# Fitting a minibinder to a YokE-like PH domain

A tryptophan on one strand of the target lies against a phenylalanine from the binder, with an isoleucine and arginines close by. The target is a YokE-like PH domain-containing protein from an Abditibacteriaceae bacterium, and its partner is a 91-residue minibinder. All structures and binding outcomes here are computational estimates, and none has been measured.

Target sequence: MEETQVLIFPVFPHVIKTHLSGVMLTFLDDKLVWEIGDSRREITYAEIAWIELEAPLWRTGVNLFSTLSIFRAKRGYFAVGQAPIRLSWQHYNAQEQAEIIKILRTQAPQAQYNDLALAAFRHWF

Starting binder: MVSKEKLEKIYEIGLKDFRKELEKYGYDPERVELFQENEDIVALRAYSYDDDKPPVEYYIKSSTLEAYDDDDLKFIAYEIFGNIIYIIKRR

Mutations always refer to the binder. Each candidate is made from, and compared with, the incumbent, meaning the best design so far.

## The binder's helices and neighbouring strands

The first candidate is I60A/Y78M/Y86H. Binder Ile60, on strand 3, grazes target Leu57 and Arg86. On helix 3, Tyr78 rests on target Ile36, while Tyr86 meets target Phe65, Gln90 and His91 and hydrogen-bonds to the Gln90 backbone. The modelled interface deteriorates. His86 lacks that bond and the His91 contact, and Met78 shifts to target Ser21 and Val23, so either could contribute.

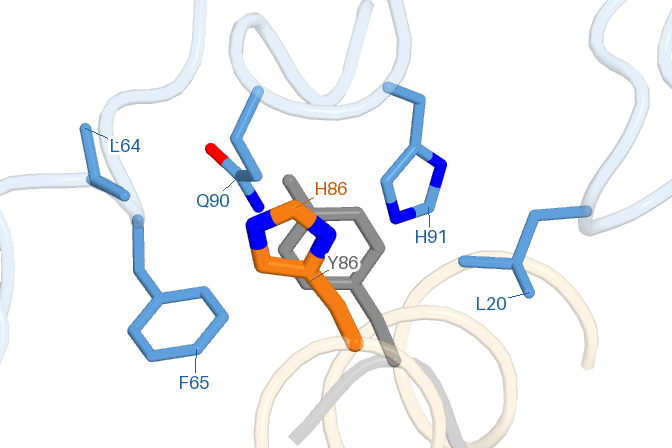
Y86H beside target Phe65, Gln90 and His91, with the old side chain gray, the new one orange and target residues blue. These views use one predicted model apiece and draw its polar contacts as dashes; some don't hold up in repeat predictions, and the text doesn't count them.

In E37T/I60V/A67G, binder Glu37 and Ile60 start with marginal contacts, whereas Ala67 on helix 2 sits against target Ala83. The combination is predicted to be neutral. Gly67 only skims the surface and binder Tyr68 loses its hydrogen bond to the target Pro84 backbone, losses that appear tolerable here.

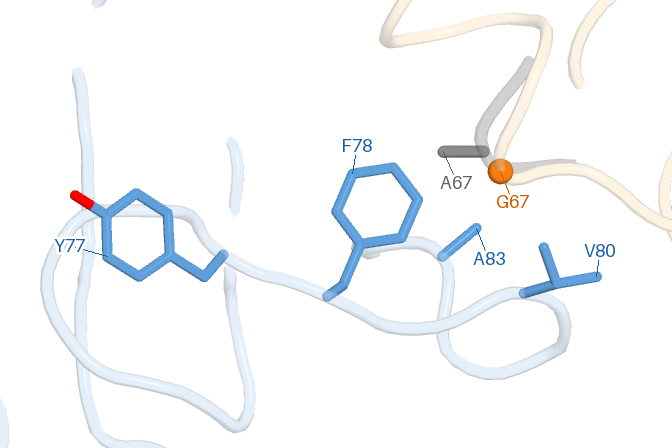
A67G near target Phe78, Val80 and Ala83.

A67E/Y78Q/N83T alters the contacts with target Ala83 and Ile36, and replaces binder Asn83, which touches target Phe65 and hydrogen-bonds to Ser88 and His91. Predicted binding is far weaker. The binder cannot be placed reliably, leaving no contacts to explain the drop.

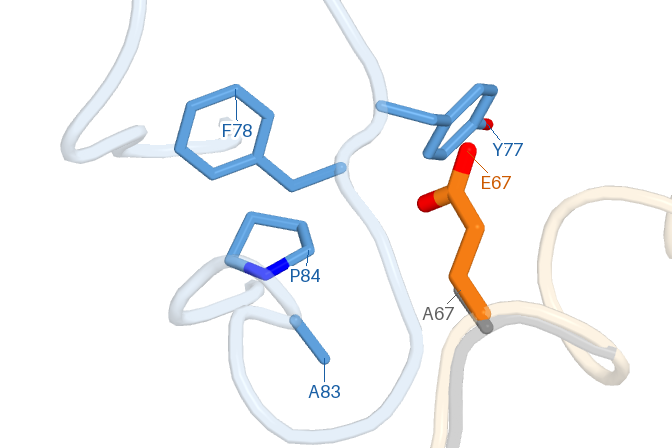
A67E, laid onto the earlier design's pose, near target Phe78, Ala83 and Pro84.

F75L changes only the helix 3 phenylalanine, which spans target Trp34, Glu35, Ile36, Ser39, Arg40 and Arg41. This candidate underperforms in silico. Leu75 picks up target Val23 but leaves both arginines, suggesting that a flat ring covers this patch better than a branched chain.

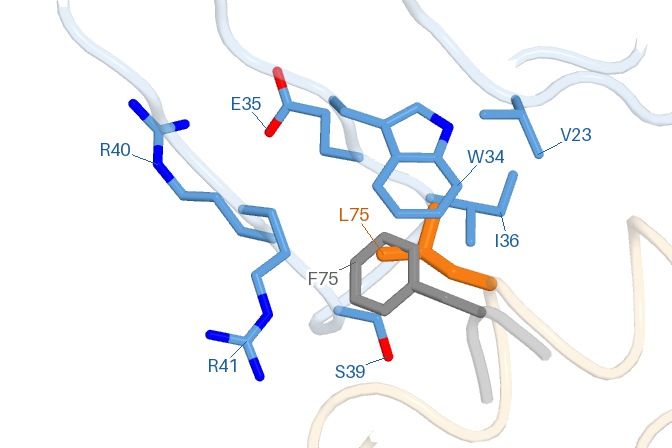
F75L among target Trp34, Ile36, Arg40 and Arg41.

## Salt bridges to the target's arginines

E57D shortens the strand 3 glutamate that pairs with target Arg59. It scores about level with the incumbent. Asp57 loses the salt bridge and merely brushes target Asn63. The pair seems dispensable, as is common where water competes for charged groups.

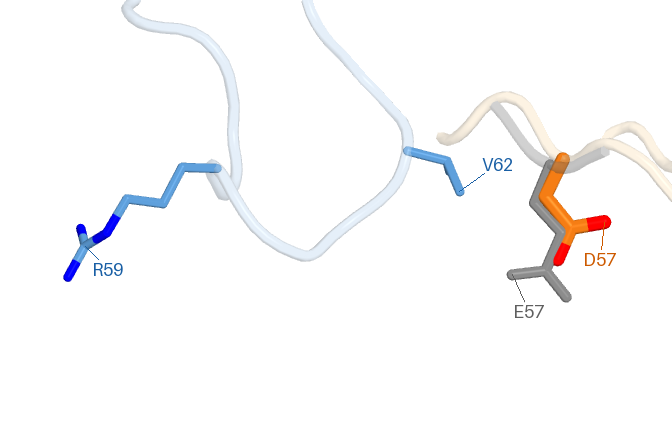
E57D with target Arg59 and Val62.

E57Q/A67M/E79R replaces that same glutamate, the alanine against target Ala83, and binder Glu79, the salt-bridge partner of target Arg86. The candidate scores far below the incumbent and yields no trustworthy pose. An arginine facing Arg86 could be repelled, although the charge reversal is not tested alone.

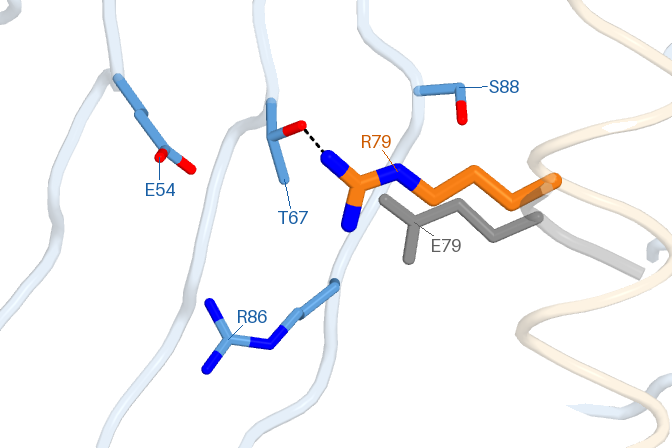
E79R near target Glu54, Arg86 and Ser88.

## The aromatic face of helix 3

I41S/I76Y/Y86Q replaces two isoleucines that lightly touch target Leu57 and Arg86, respectively, plus the tyrosine on target Phe65, Gln90 and His91. The set is predicted to be deleterious. Gln86 keeps the backbone hydrogen bond but stops packing against Gln90, and binder Ser41 and Tyr76 make no lasting contact. Reduced packing is a plausible cause.

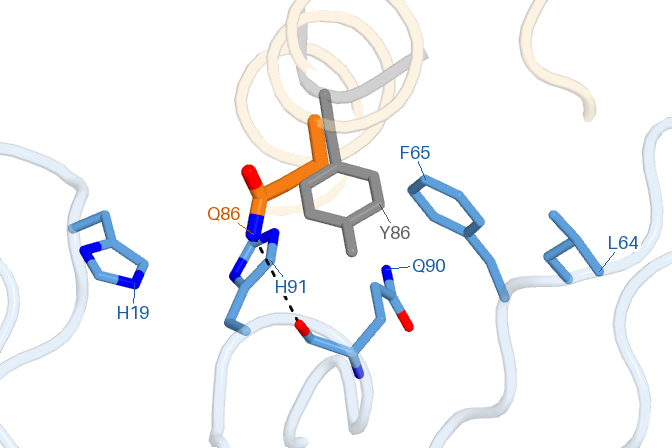
Y86Q beside target Phe65, Gln90 and His91.

I41A/A67V/F75V changes the residues facing target Leu57, Ala83 and the Trp34 patch. Predicted binding is weaker. Val67 still meets Ala83, but Val75 reaches only Trp34, and binder Lys74 trades target Ile36 for a salt bridge with Asp38. Given the F75L result, the missing ring is the likeliest explanation.

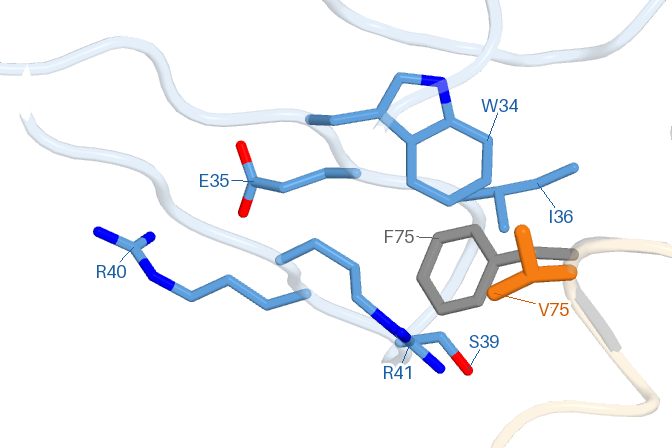
F75V among target Trp34, Ile36 and Arg41.

Y59G/D72E/F75V combines that valine with changes to binder Tyr59, which lies against and hydrogen-bonds to target Arg59, and binder Asp72, a loop residue paired with target Arg41. The modelled interface deteriorates sharply. Glu72 preserves the salt bridge, but Gly59 abandons Arg59 and Val75 again holds only target Trp34. Thinning two patches together may compound the cost, and glycine can also destabilize a strand.

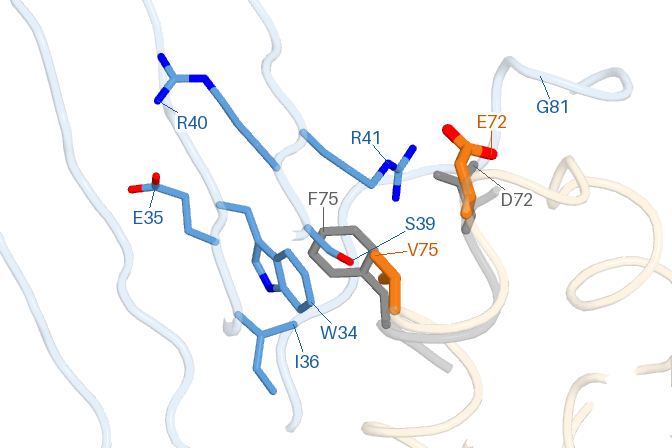
F75V and D72E with target Trp34, Ile36 and Arg41.

Next comes E57V/Y78R/Y86W, at positions contacting target Arg59, Ile36 and the Phe65 patch. It underperforms in silico by a wide margin. Trp86 adds target Leu20 but loses the backbone bond, Arg78 hardly engages Ile36, and the salt bridges from binder positions 57 and 72 vanish. The damage may be spread over several sites.

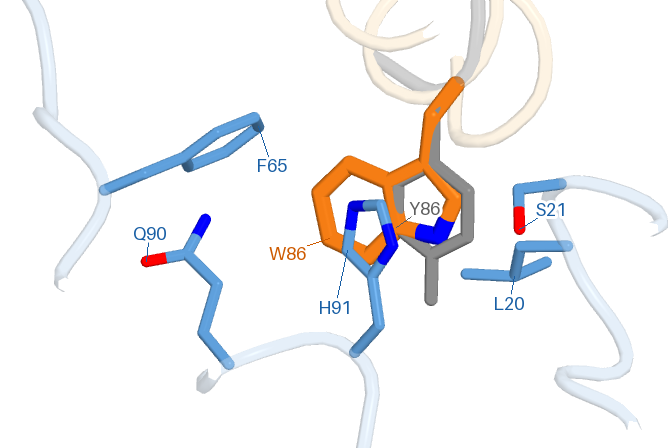
Y86W, with the old binder laid onto the new pose, near target Leu20, Phe65 and Gln90.

F75W enlarges the ring lying across target Trp34, Ile36 and their neighbours. The candidate scores below the incumbent. Trp75 touches the same residues as phenylalanine, so the contacts do not explain the result; the larger ring may simply fit less comfortably.

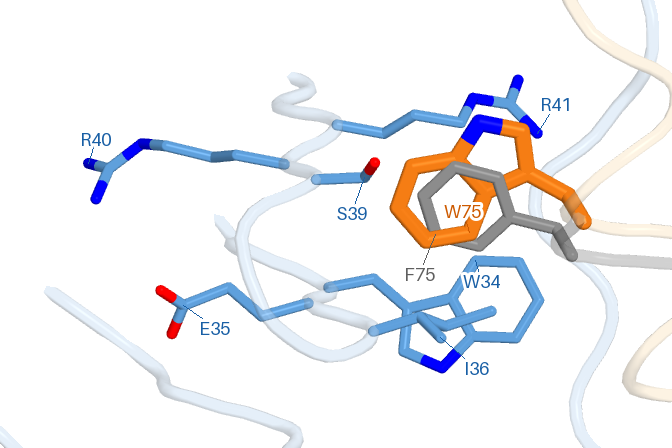
F75W among target Trp34, Ile36, Ser39 and Arg41.

## Helix 2 and strand 3

A67L lengthens the small side chain resting on target Ala83. The modelled interface improves, and this candidate becomes the incumbent. Leu67 keeps Ala83 and extends to target Phe78 and Pro84, probably burying nonpolar surface that alanine cannot reach.

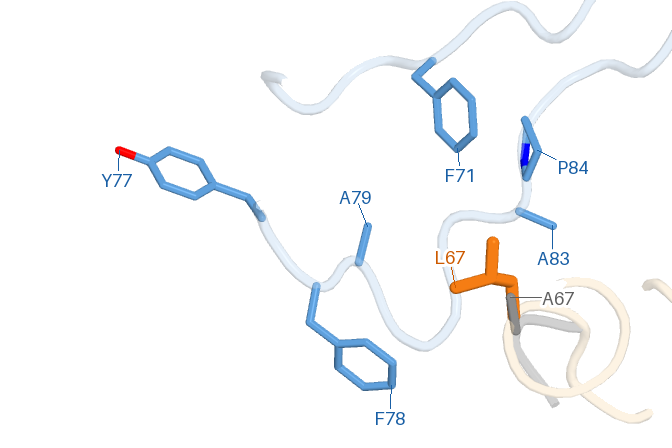
A67L beside target Phe78, Ala83 and Pro84.

T64V exchanges a hydroxyl for a methyl on the helix 2 threonine lying against target Arg86. Predicted binding is essentially unchanged. Val64 makes the same contact, which suggests that the hydroxyl contributes little.

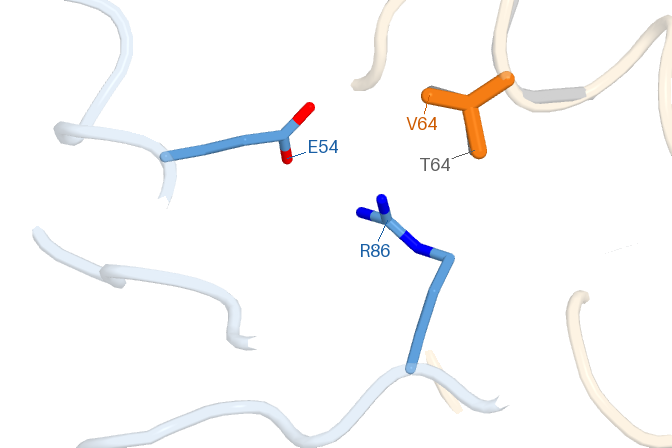
T64V near target Glu54 and Arg86.

K61W/T64Q/I87K alters residues that, in the incumbent, touch target Leu57, Arg86 and Leu64, respectively. Together they are predicted to be deleterious. Yet Trp61 gains a hydrogen bond to target Glu54, Gln64 gains one to target Arg86, and Lys87 meets target Phe65. The contacts offer no clear cause, though placing a charge by a nonpolar patch could be costly.

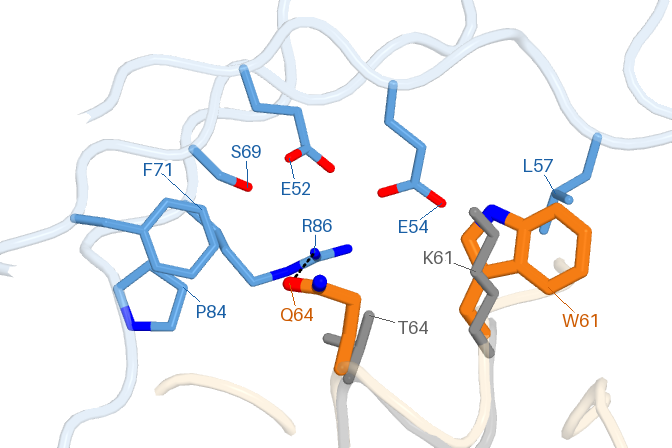
T64Q and K61W with target Glu54, Leu57 and Arg86.

For Y59L/D72V/K89E, binder Tyr59 now starts against target Leu57, binder Asp72 leans on target Arg41 without a salt bridge, and binder Lys89 has no consistent partner. The candidate outperforms the incumbent in silico, and all three mutations are carried forward. Leu59 contacts both target Leu57 and Arg59, Val72 stays on Arg41, and Glu89 remains free of the target. Nonpolar side chains may suit the hydrocarbon stems of these arginines, but no mutation can be credited individually.

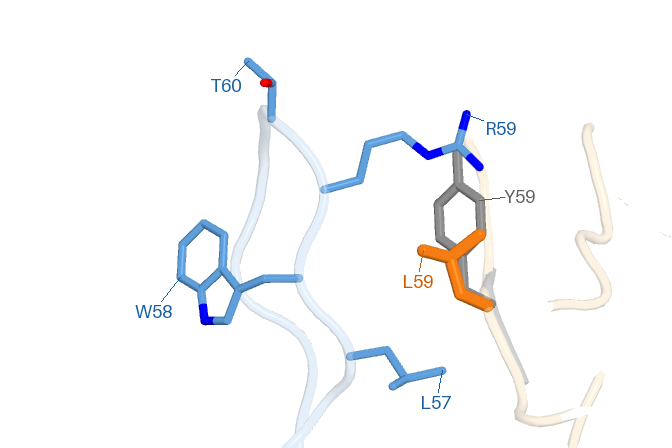
Y59L beside target Leu57, Trp58 and Arg59.

## Polar side chains across the interface

N83G removes the helix 3 side chain that touches target Phe65 and hydrogen-bonds to Ser88 and His91. Predicted binding is weaker. Gly83 makes no stable contact, so the lost interactions probably matter, perhaps along with glycine's tendency to loosen a helix.

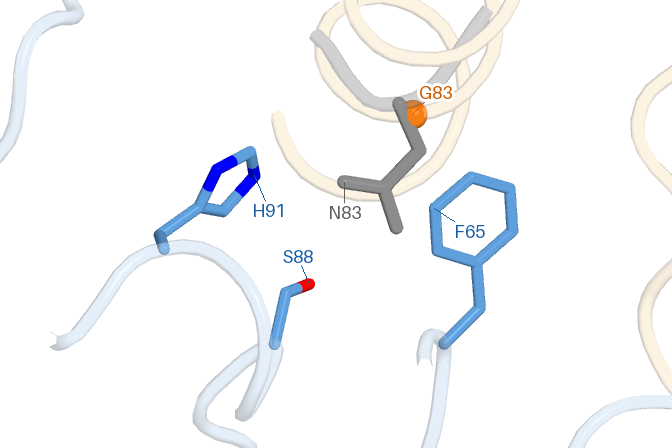
N83G with target Phe65, Ser88 and His91.

T64V is tried on the current incumbent, where the threonine still lies against target Arg86. It is again predicted to be neutral and is not kept. Valine preserves the packing, consistent with shape mattering more than polarity here.

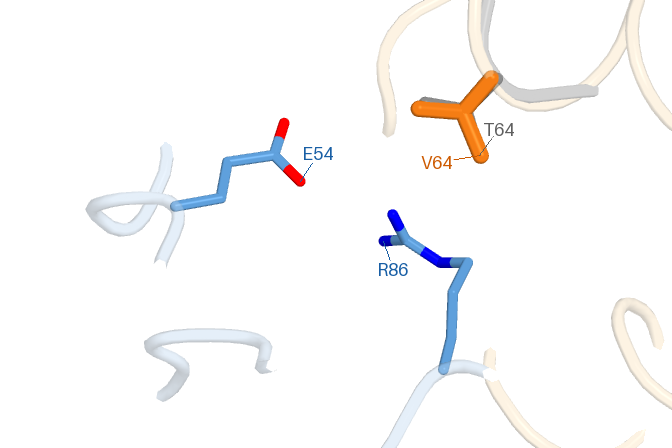
T64V beside target Glu54 and Arg86.

E37Q neutralizes a strand 1 glutamate that now forms a salt bridge with target Arg59. The candidate scores about the same, and the incumbent stays. Gln37 hydrogen-bonds to that arginine instead, so the charge appears unnecessary.

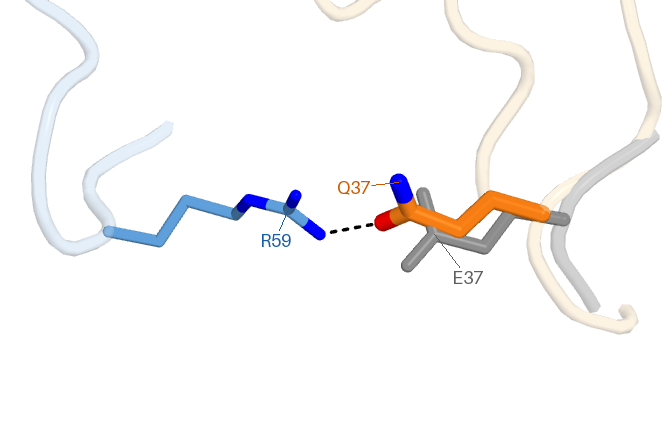
E37Q with target Arg59.

## What the target wants from a binder

The best design overall carries Y59L/A67L/D72V/K89E, and its predicted binding is far stronger than that of the starting design.

Final binder: MVSKEKLEKIYEIGLKDFRKELEKYGYDPERVELFQENEDIVALRAYSYDDDKPPVEYLIKSSTLELYDDDVLKFIAYEIFGNIIYIIERR

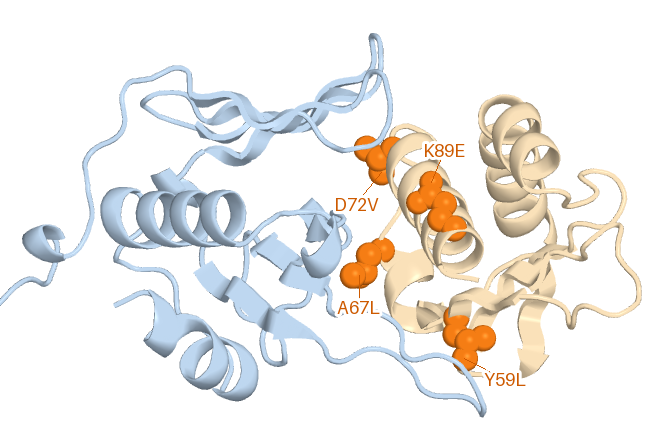
The whole final complex, with the target pale blue, the binder pale orange and side chains that differ from the start as orange spheres.

The predictions favor an interface built along binder helix 3. Phenylalanine at position 75 suits the target's Trp34 patch better than leucine or tryptophan, and binder Asn83 supplies hydrogen bonds to target Ser88 and His91. Binder Tyr78, Glu79 and Tyr86 also look worth keeping against target Ile36, Arg86 and Phe65, respectively, although each is changed only alongside other mutations.

Around that helix, the models favor medium-sized nonpolar side chains. The clearest case is binder Leu67 against target Ala83 and Pro84, while binder Leu59 and Val72 are supported only as a group with Glu89. Binder positions 37, 57 and 64 tolerate conservative changes. The predictions argue against resizing the ring at binder position 75 or stripping the side chain from 83 and, less certainly, against glycine at 59 or a positive charge facing target Arg86.